Side chain substitutions in a minibinder for an archaeal signal transduction protein

The target is a signal transduction protein from Archaea: MGFFGSKKNKEASNNNLEKELSQILVKEIMAKELIIAPQSTTIYQISKMMEQGIGSVFVKKDAETMGIITDRDFAIKVAANKYSLDMTVEKVASFPLETISPNKSILEAAKQMAAKKIRKLAVSENNKIIGIITTSDIVRQLSKFQK

The starting design is a 76-residue minibinder: SMAKLMAEEVDFWADWFRENPEVPAEAQIEFFLIVAVMLYEETGDEQATEDLLELIESKFDDPKNRALVRELWAQR

Computed backbone of the complex, before any changes:
Amino acid sequence: MGFFGSKKNKEASNNNLEKELSQILVKEIMAKELIIAPQSTTIYQISKMMEQGIGSVFVKKDAETMGIITDRDFAIKVAANKYSLDMTVEKVASFPLETISPNKSILEAAKQMAAKKIRKLAVSENNKIIGIITTSDIVRQLSKFQK
Amino acid sequence: SMAKLMAEEVDFWADWFRENPEVPAEAQIEFFLIVAVMLYEETGDEQATEDLLELIESKFDDPKNRALVRELWAQR
Repeated sequence: MGFFGSKKNKEASNNNLEKELSQILVKEIMAKELIIAPQSTTIYQISKMMEQGIGSVFVKKDAETMGIITDRDFAIKVAANKYSLDMTVEKVASFPLETISPNKSILEAAKQMAAKKIRKLAVSENNKIIGIITTSDIVRQLSKFQK
Repeated sequence: SMAKLMAEEVDFWADWFRENPEVPAEAQIEFFLIVAVMLYEETGDEQATEDLLELIESKFDDPKNRALVRELWAQR
């Protein structure tokens, strides 16, 4: 009976974690409800979105170039630079946003985040952003892992 | 080098775990050991792997967790 395993503390739990992270695809845990704004969106419009509790907005500059603006960066940059509310979000968003395929594992996502020193990856399929995966998503999987 | 890349990966995630203390130290250690296994499997370099394990240990103040790094490594 494996049910009463007094040995589970000594089993190769690292193999189980690595195996689980290698088998979970980005598309399985990514957030699919994206807030995407065109680069021409005004700072005023972004502020209204963030007032509704939206913490990050993706900014589409062209077909292959995406950026991001967070509520923290928005407040800091607008206040520090005295930007007009009529200015476009392109001026305050960070570019470029790194991408990953939905068919990569979340272990591969974690490695890319580390290599690029970034906390978020846009999930891209056929040059279309279909989701987002974050370091928080990876951490959540680690917190759920049973030994 | 591979060893340098793996050390940078450990540093990146250690910084993140420091900001997210809800992740148990055991899970953090097991995640770091995936990196050490990858280094050893790709290079066979025992000294580089040992250096990486020492780096992993240095991320934990509690001697219990430092000992756990070695305990779990020995099981692999």

The site is mostly helical. The target offers hydrophobic side chains there, including L17, L21, L107, M113, I138, V139 and L142, along with the small A110, A114 and T135 and the charged E18, K111, K117 and R119. All structures and binding outcomes here are computed predictions, not measurements. Each round alters the best design so far, called the parent, and is judged against it.

Round 1. The substitution is E9S, in the binder's first helix. The starting design cannot be placed reliably on the target, so the glutamate's contacts are unknown. When E9S is modeled, the complex is stabilized, and the variant becomes the parent. The serine grazes target A114, which suggests a spot with room for a small, uncharged side chain.

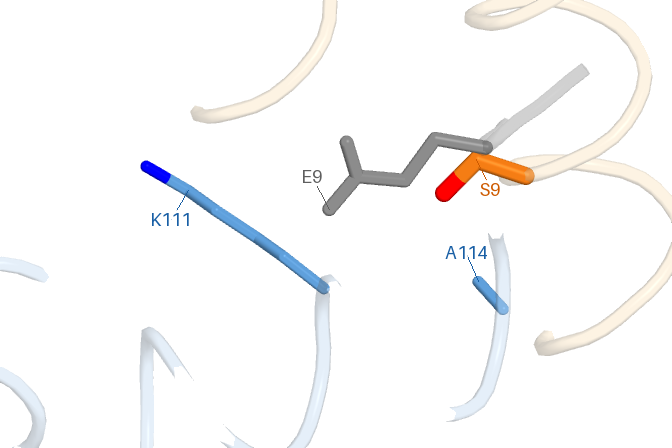
E9S beside target K111 and A114, with the old side chain in gray, the new one in orange and target residues in blue. Dashes in these pictures mark polar contacts in a single prediction; some don't hold up in repeat predictions, and the text doesn't count them.

Round 2. The first helix takes E8Y, W13S and W16Q together. In the parent, E8 brushes target K117 and W16 rests on target R119 and T135. W13 sits against target A110, M113, T135 and I138 and hydrogen bonds to the A110 backbone. The predicted outcome for binding is a steep decline, with no dependable pose. Losing the W13 ring is a plausible cause, but the substitutions cannot be judged separately.

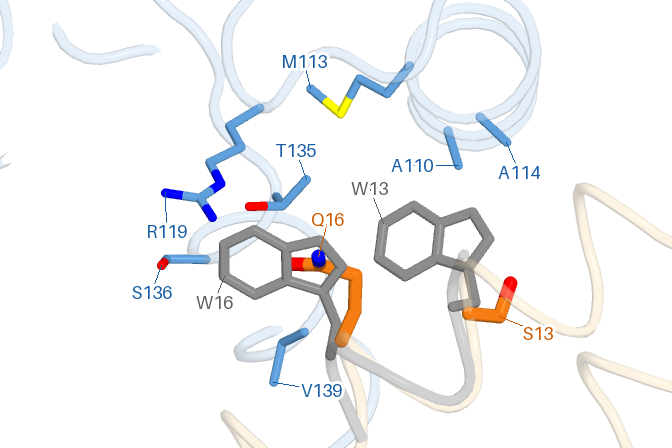
W13S and W16Q laid onto the parent's pose, with target A110, M113, A114, R119, T135, S136 and V139.

Round 3. R76Q removes the positive charge from the binder's last residue, which lightly touches target S13. The prediction is a loss of affinity, so the parent stays. The variant's placement is uncertain, and such a faint original contact does little to explain the result.

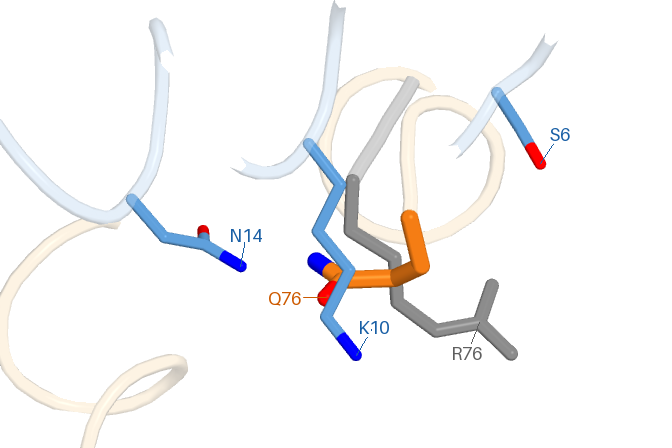
R76Q with target S6, K10 and N14.

Round 4. I34Q replaces an isoleucine in the second helix that lies against target E18. The variant is predicted to bind far worse, and it has no clear position on the target. A polar amide is probably a poor stand-in for the packing of a branched hydrocarbon.

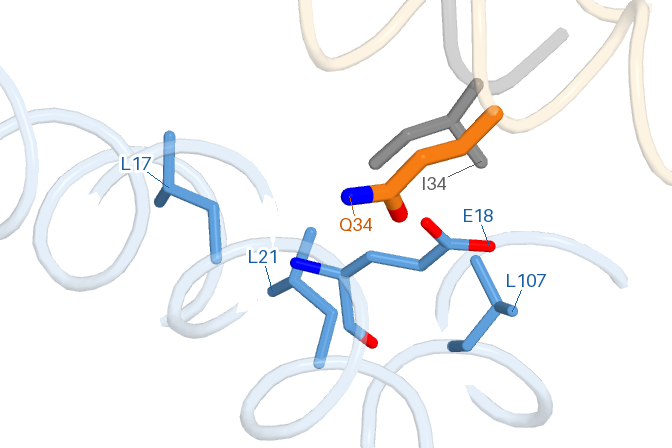
I34Q with target L17, E18, L21 and L107.

Round 5. L55F enlarges a third-helix residue that has no consistent contact with the target. Against the parent, it is predicted to make a poorer binder. The phenylalanine finds no lasting partner either, but the pose shifts and binder W16 gains a hydrogen bond to target T135. The cost may be indirect, arising from how the binder's own helices fit together.

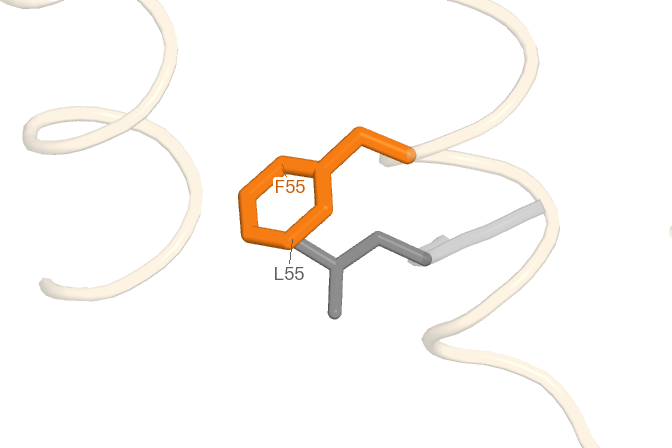
L55F, with no target residue near enough to draw.

Round 6. E30M swaps out a second-helix glutamate that leans on target L17. When it is modeled, the complex is strongly destabilized, and no reliable pose remains. Methionine might seem a natural neighbor for leucine, but the glutamate's polar end may supply something that a greasy chain cannot.

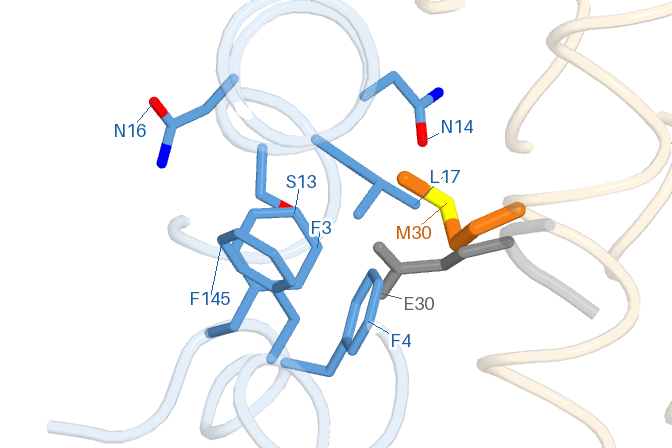
E30M with nearby target residues, including N14, N16, L17 and F145.

Round 7. F17Y adds a hydroxyl to a first-helix ring that rests on target L142. The expected outcome for binding is a large decline, and the variant cannot be placed with confidence. The likely reason is that the hydroxyl lands in tight, nonpolar surroundings without a hydrogen bond partner.

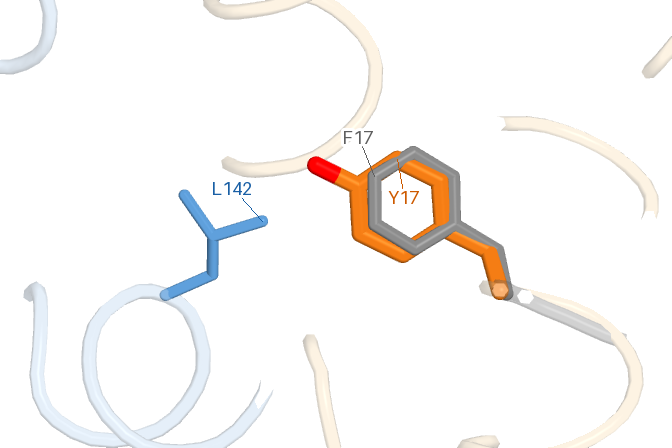
F17Y laid onto the parent's pose, beside target L142.

Round 8. S9K puts a long, positive side chain where serine skims target A114. Affinity is predicted to fall, and the pose becomes uncertain, so serine stays. With both glutamate and lysine ranking below it, this position appears to disfavor long side chains of either charge.

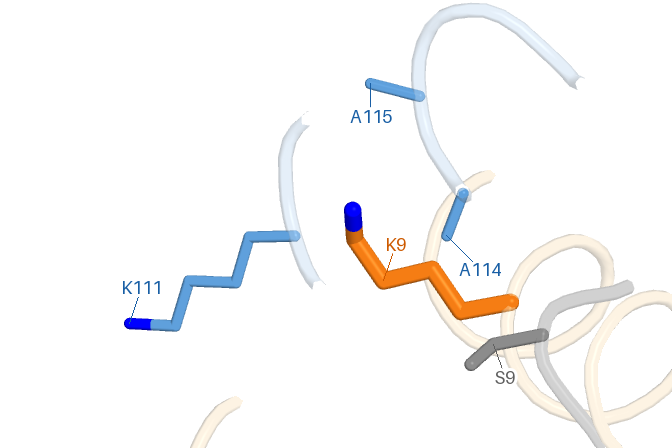
S9K with target K111, A114 and A115.

Round 9. V35F and V37K in the second helix arrive together with R76Q. Neither valine has a consistent target contact, and R76 brushes target S13. The variant is predicted to bind better, and all three substitutions carry forward. K37 forms a salt bridge with target E18, F35 grazes target K111, and Q76 lightly meets target S13 and N15. The charge pair is an appealing explanation, especially as R76Q alone ranks worse, but this round does not isolate it.

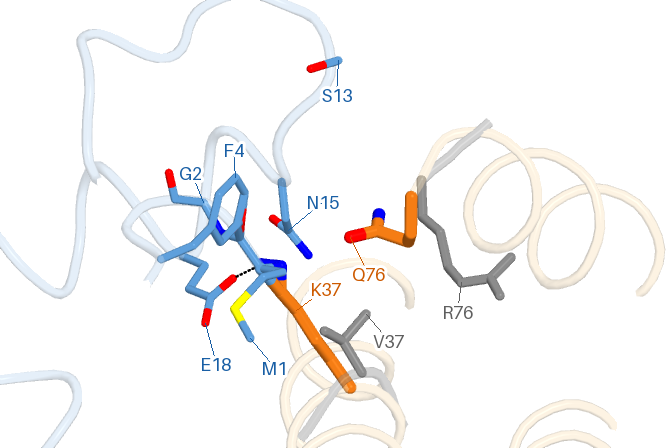
R76Q and V37K with target M1, G2, F4, S13, N15 and E18.

Round 10. K37F replaces the lysine paired with target E18 by an aromatic ring. Against the new parent, it is predicted to leave a much poorer binder, with no trustworthy pose. Phenylalanine cannot form a salt bridge, so the result supports a role for the charge, though the ring's bulk may also hurt.

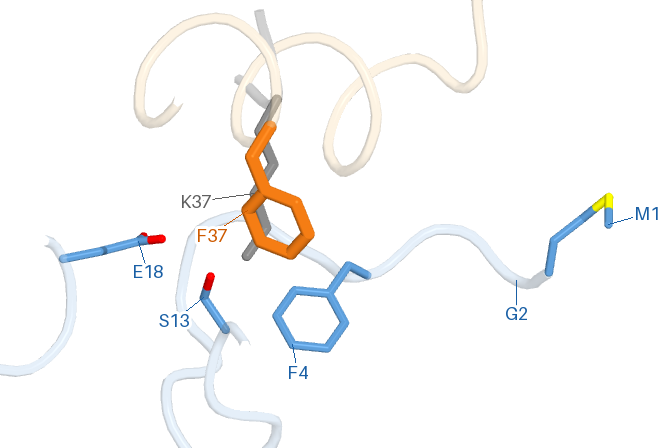
K37F with target M1, G2, F4, S13 and E18.

Round 11. A27Y, E30W and M38W bring large rings to the second helix. In the parent, A27 just reaches target L17 and L142, E30 lies against target N15 and L17 with backbone-mediated hydrogen bonds to both, and M38 rests on target K111. When the trio is modeled, the complex is destabilized. Y27 meets target F145 and Q146, W30 meets target N14 and L17, and they hydrogen bond to the backbones of F145 and N14, respectively. W38 stays on target K111. Elsewhere, binder P24 gains target Q146, while binder E26 loses target K147 and binder E8 loses a salt bridge to target K117. The new contacts apparently fail to repay those given up.

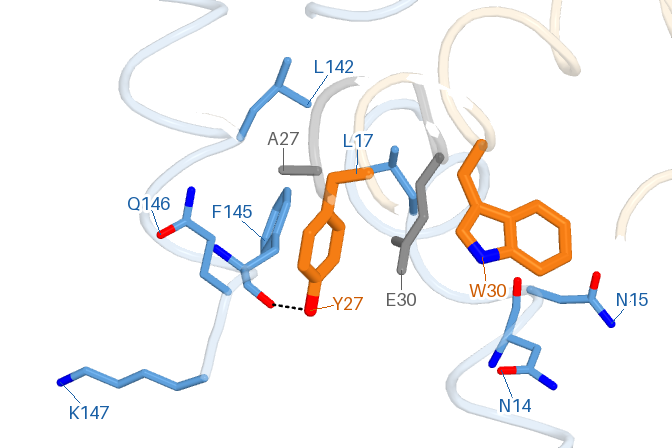
E30W and A27Y with target N14, N15, L17, L142, F145, Q146 and K147.

Round 12. E8A trims away the first-helix carboxylate that pairs with target K117. The computed outcome for binding is a sharp decline. Alanine keeps no regular contact with the target, which points to the salt bridge as an important anchor. Its loss may also contribute to the previous round's result.

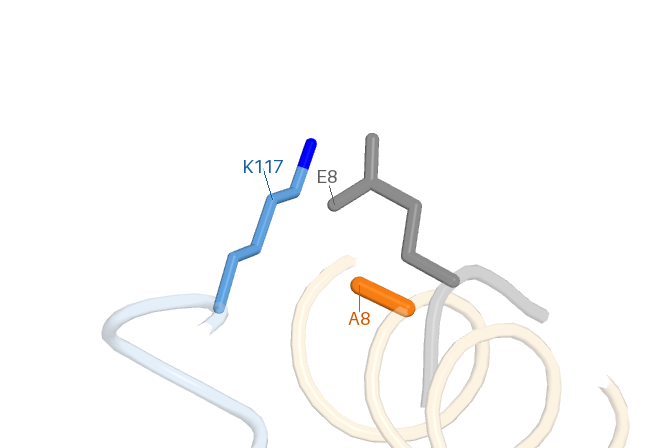
E8A beside target K117.

Round 13. Q76N shortens the binder's terminal side chain, which grazes target S13 and N15. The prediction is a loss of affinity, so glutamine remains. Asparagine has no persistent target contact, and binder N20 loses its hold on target V139, although binder W16 gains a hydrogen bond to target T135. These scattered changes offer no clear cause.

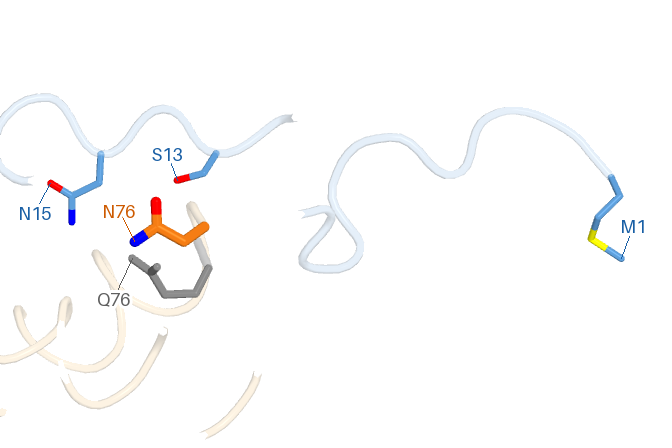
Q76N with target M1, S13 and N15.

Round 14. W16V puts a small, branched side chain in place of a first-helix tryptophan that spreads over target R119, T135, S136 and V139. The variant is predicted to bind far better and becomes the parent. Valine keeps only the T135 contact, while binder F12 now settles against target R119 and binder E26 loses target K147. Perhaps the tryptophan crowds this patch, and a compact residue lets its neighbors sit better.

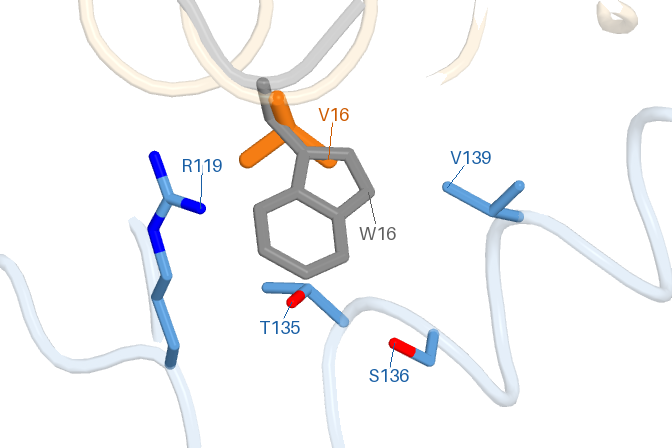
W16V with target R119, T135, S136 and V139.

Round 15. Q76S shrinks the terminal glutamine, which has no lasting target contact in this parent. Predicted binding is left about unchanged, and the parent is kept. Serine also stays clear of the target, while binder E8 adds packing against target K117. The terminus seems to matter little in this background.

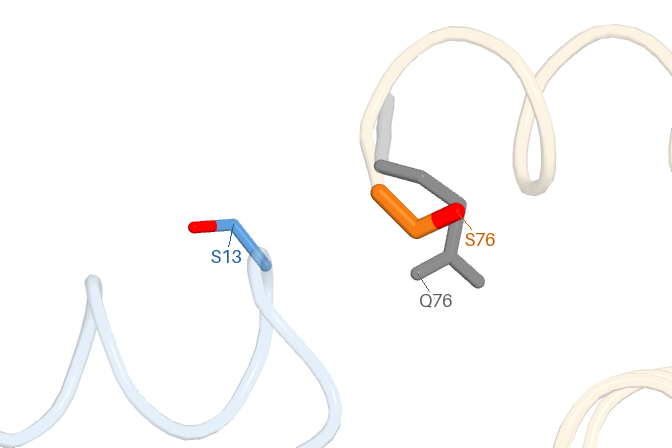
Q76S with target S13.

Round 16. E22R reverses the charge of a binder loop residue that skims target V139 and S143. When it is modeled, the stability of the complex is essentially unaffected, so the parent stands. Arginine brushes only S143, while binder F17 and V23 gain contacts with target V139 and L142, respectively. This position is probably peripheral enough to accept either charge.

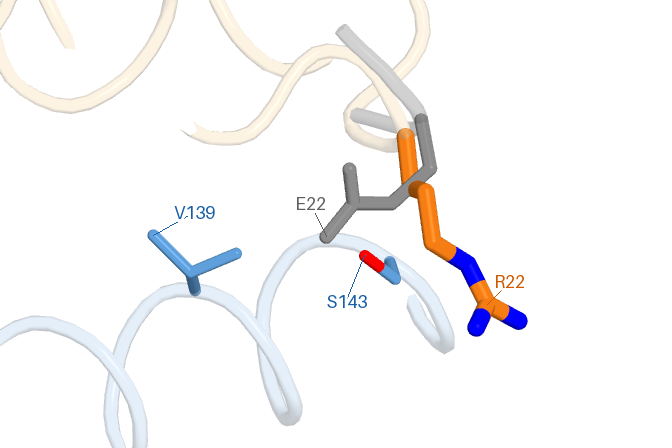
E22R with target V139 and S143.

The best design overall is the round 14 variant, which carries E9S, W16V, V35F, V37K and R76Q. It is predicted to bind far better than the start, and its interface is modeled with confidence.

Its sequence is: SMAKLMAESVDFWADVFRENPEVPAEAQIEFFLIFAKMLYEETGDEQATEDLLELIESKFDDPKNRALVRELWAQQ

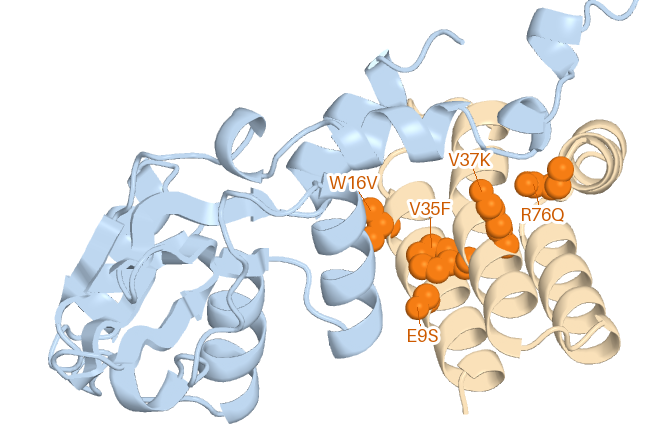
The final complex, with the target in pale blue, the binder in pale orange and side chains that differ from the start as orange spheres.

For this target, the predictions favor a hydrophobic face built from the binder's first two helices. On the first, F12 covers the target around M113, A114 and R119, W13 combines packing with a hydrogen bond to the backbone of target A110, and F17 meets target L142. On the second, F31 lies on target L17, L21, A110 and L142, and I34 on target E18 and L107. The case for F12 and F31 rests on modeled contacts alone, since neither is varied.

Around that face, the predictions favor complementary charges: glutamate at binder position 8 for target K117, and lysine at 37 for target E18. Binder E19 also pairs with target R119, though its contribution is untested. Size matters too, with a small, neutral serine preferred at binder position 9 and a compact valine over tryptophan at 16.

The changes to avoid in the binder, by these predictions, are adding polar groups at 17 or 34, making E30 hydrophobic, removing the charges at 8 or 37, and putting a ring at 55. Extra bulk is no sure route to better predicted binding, even when it touches more of the target.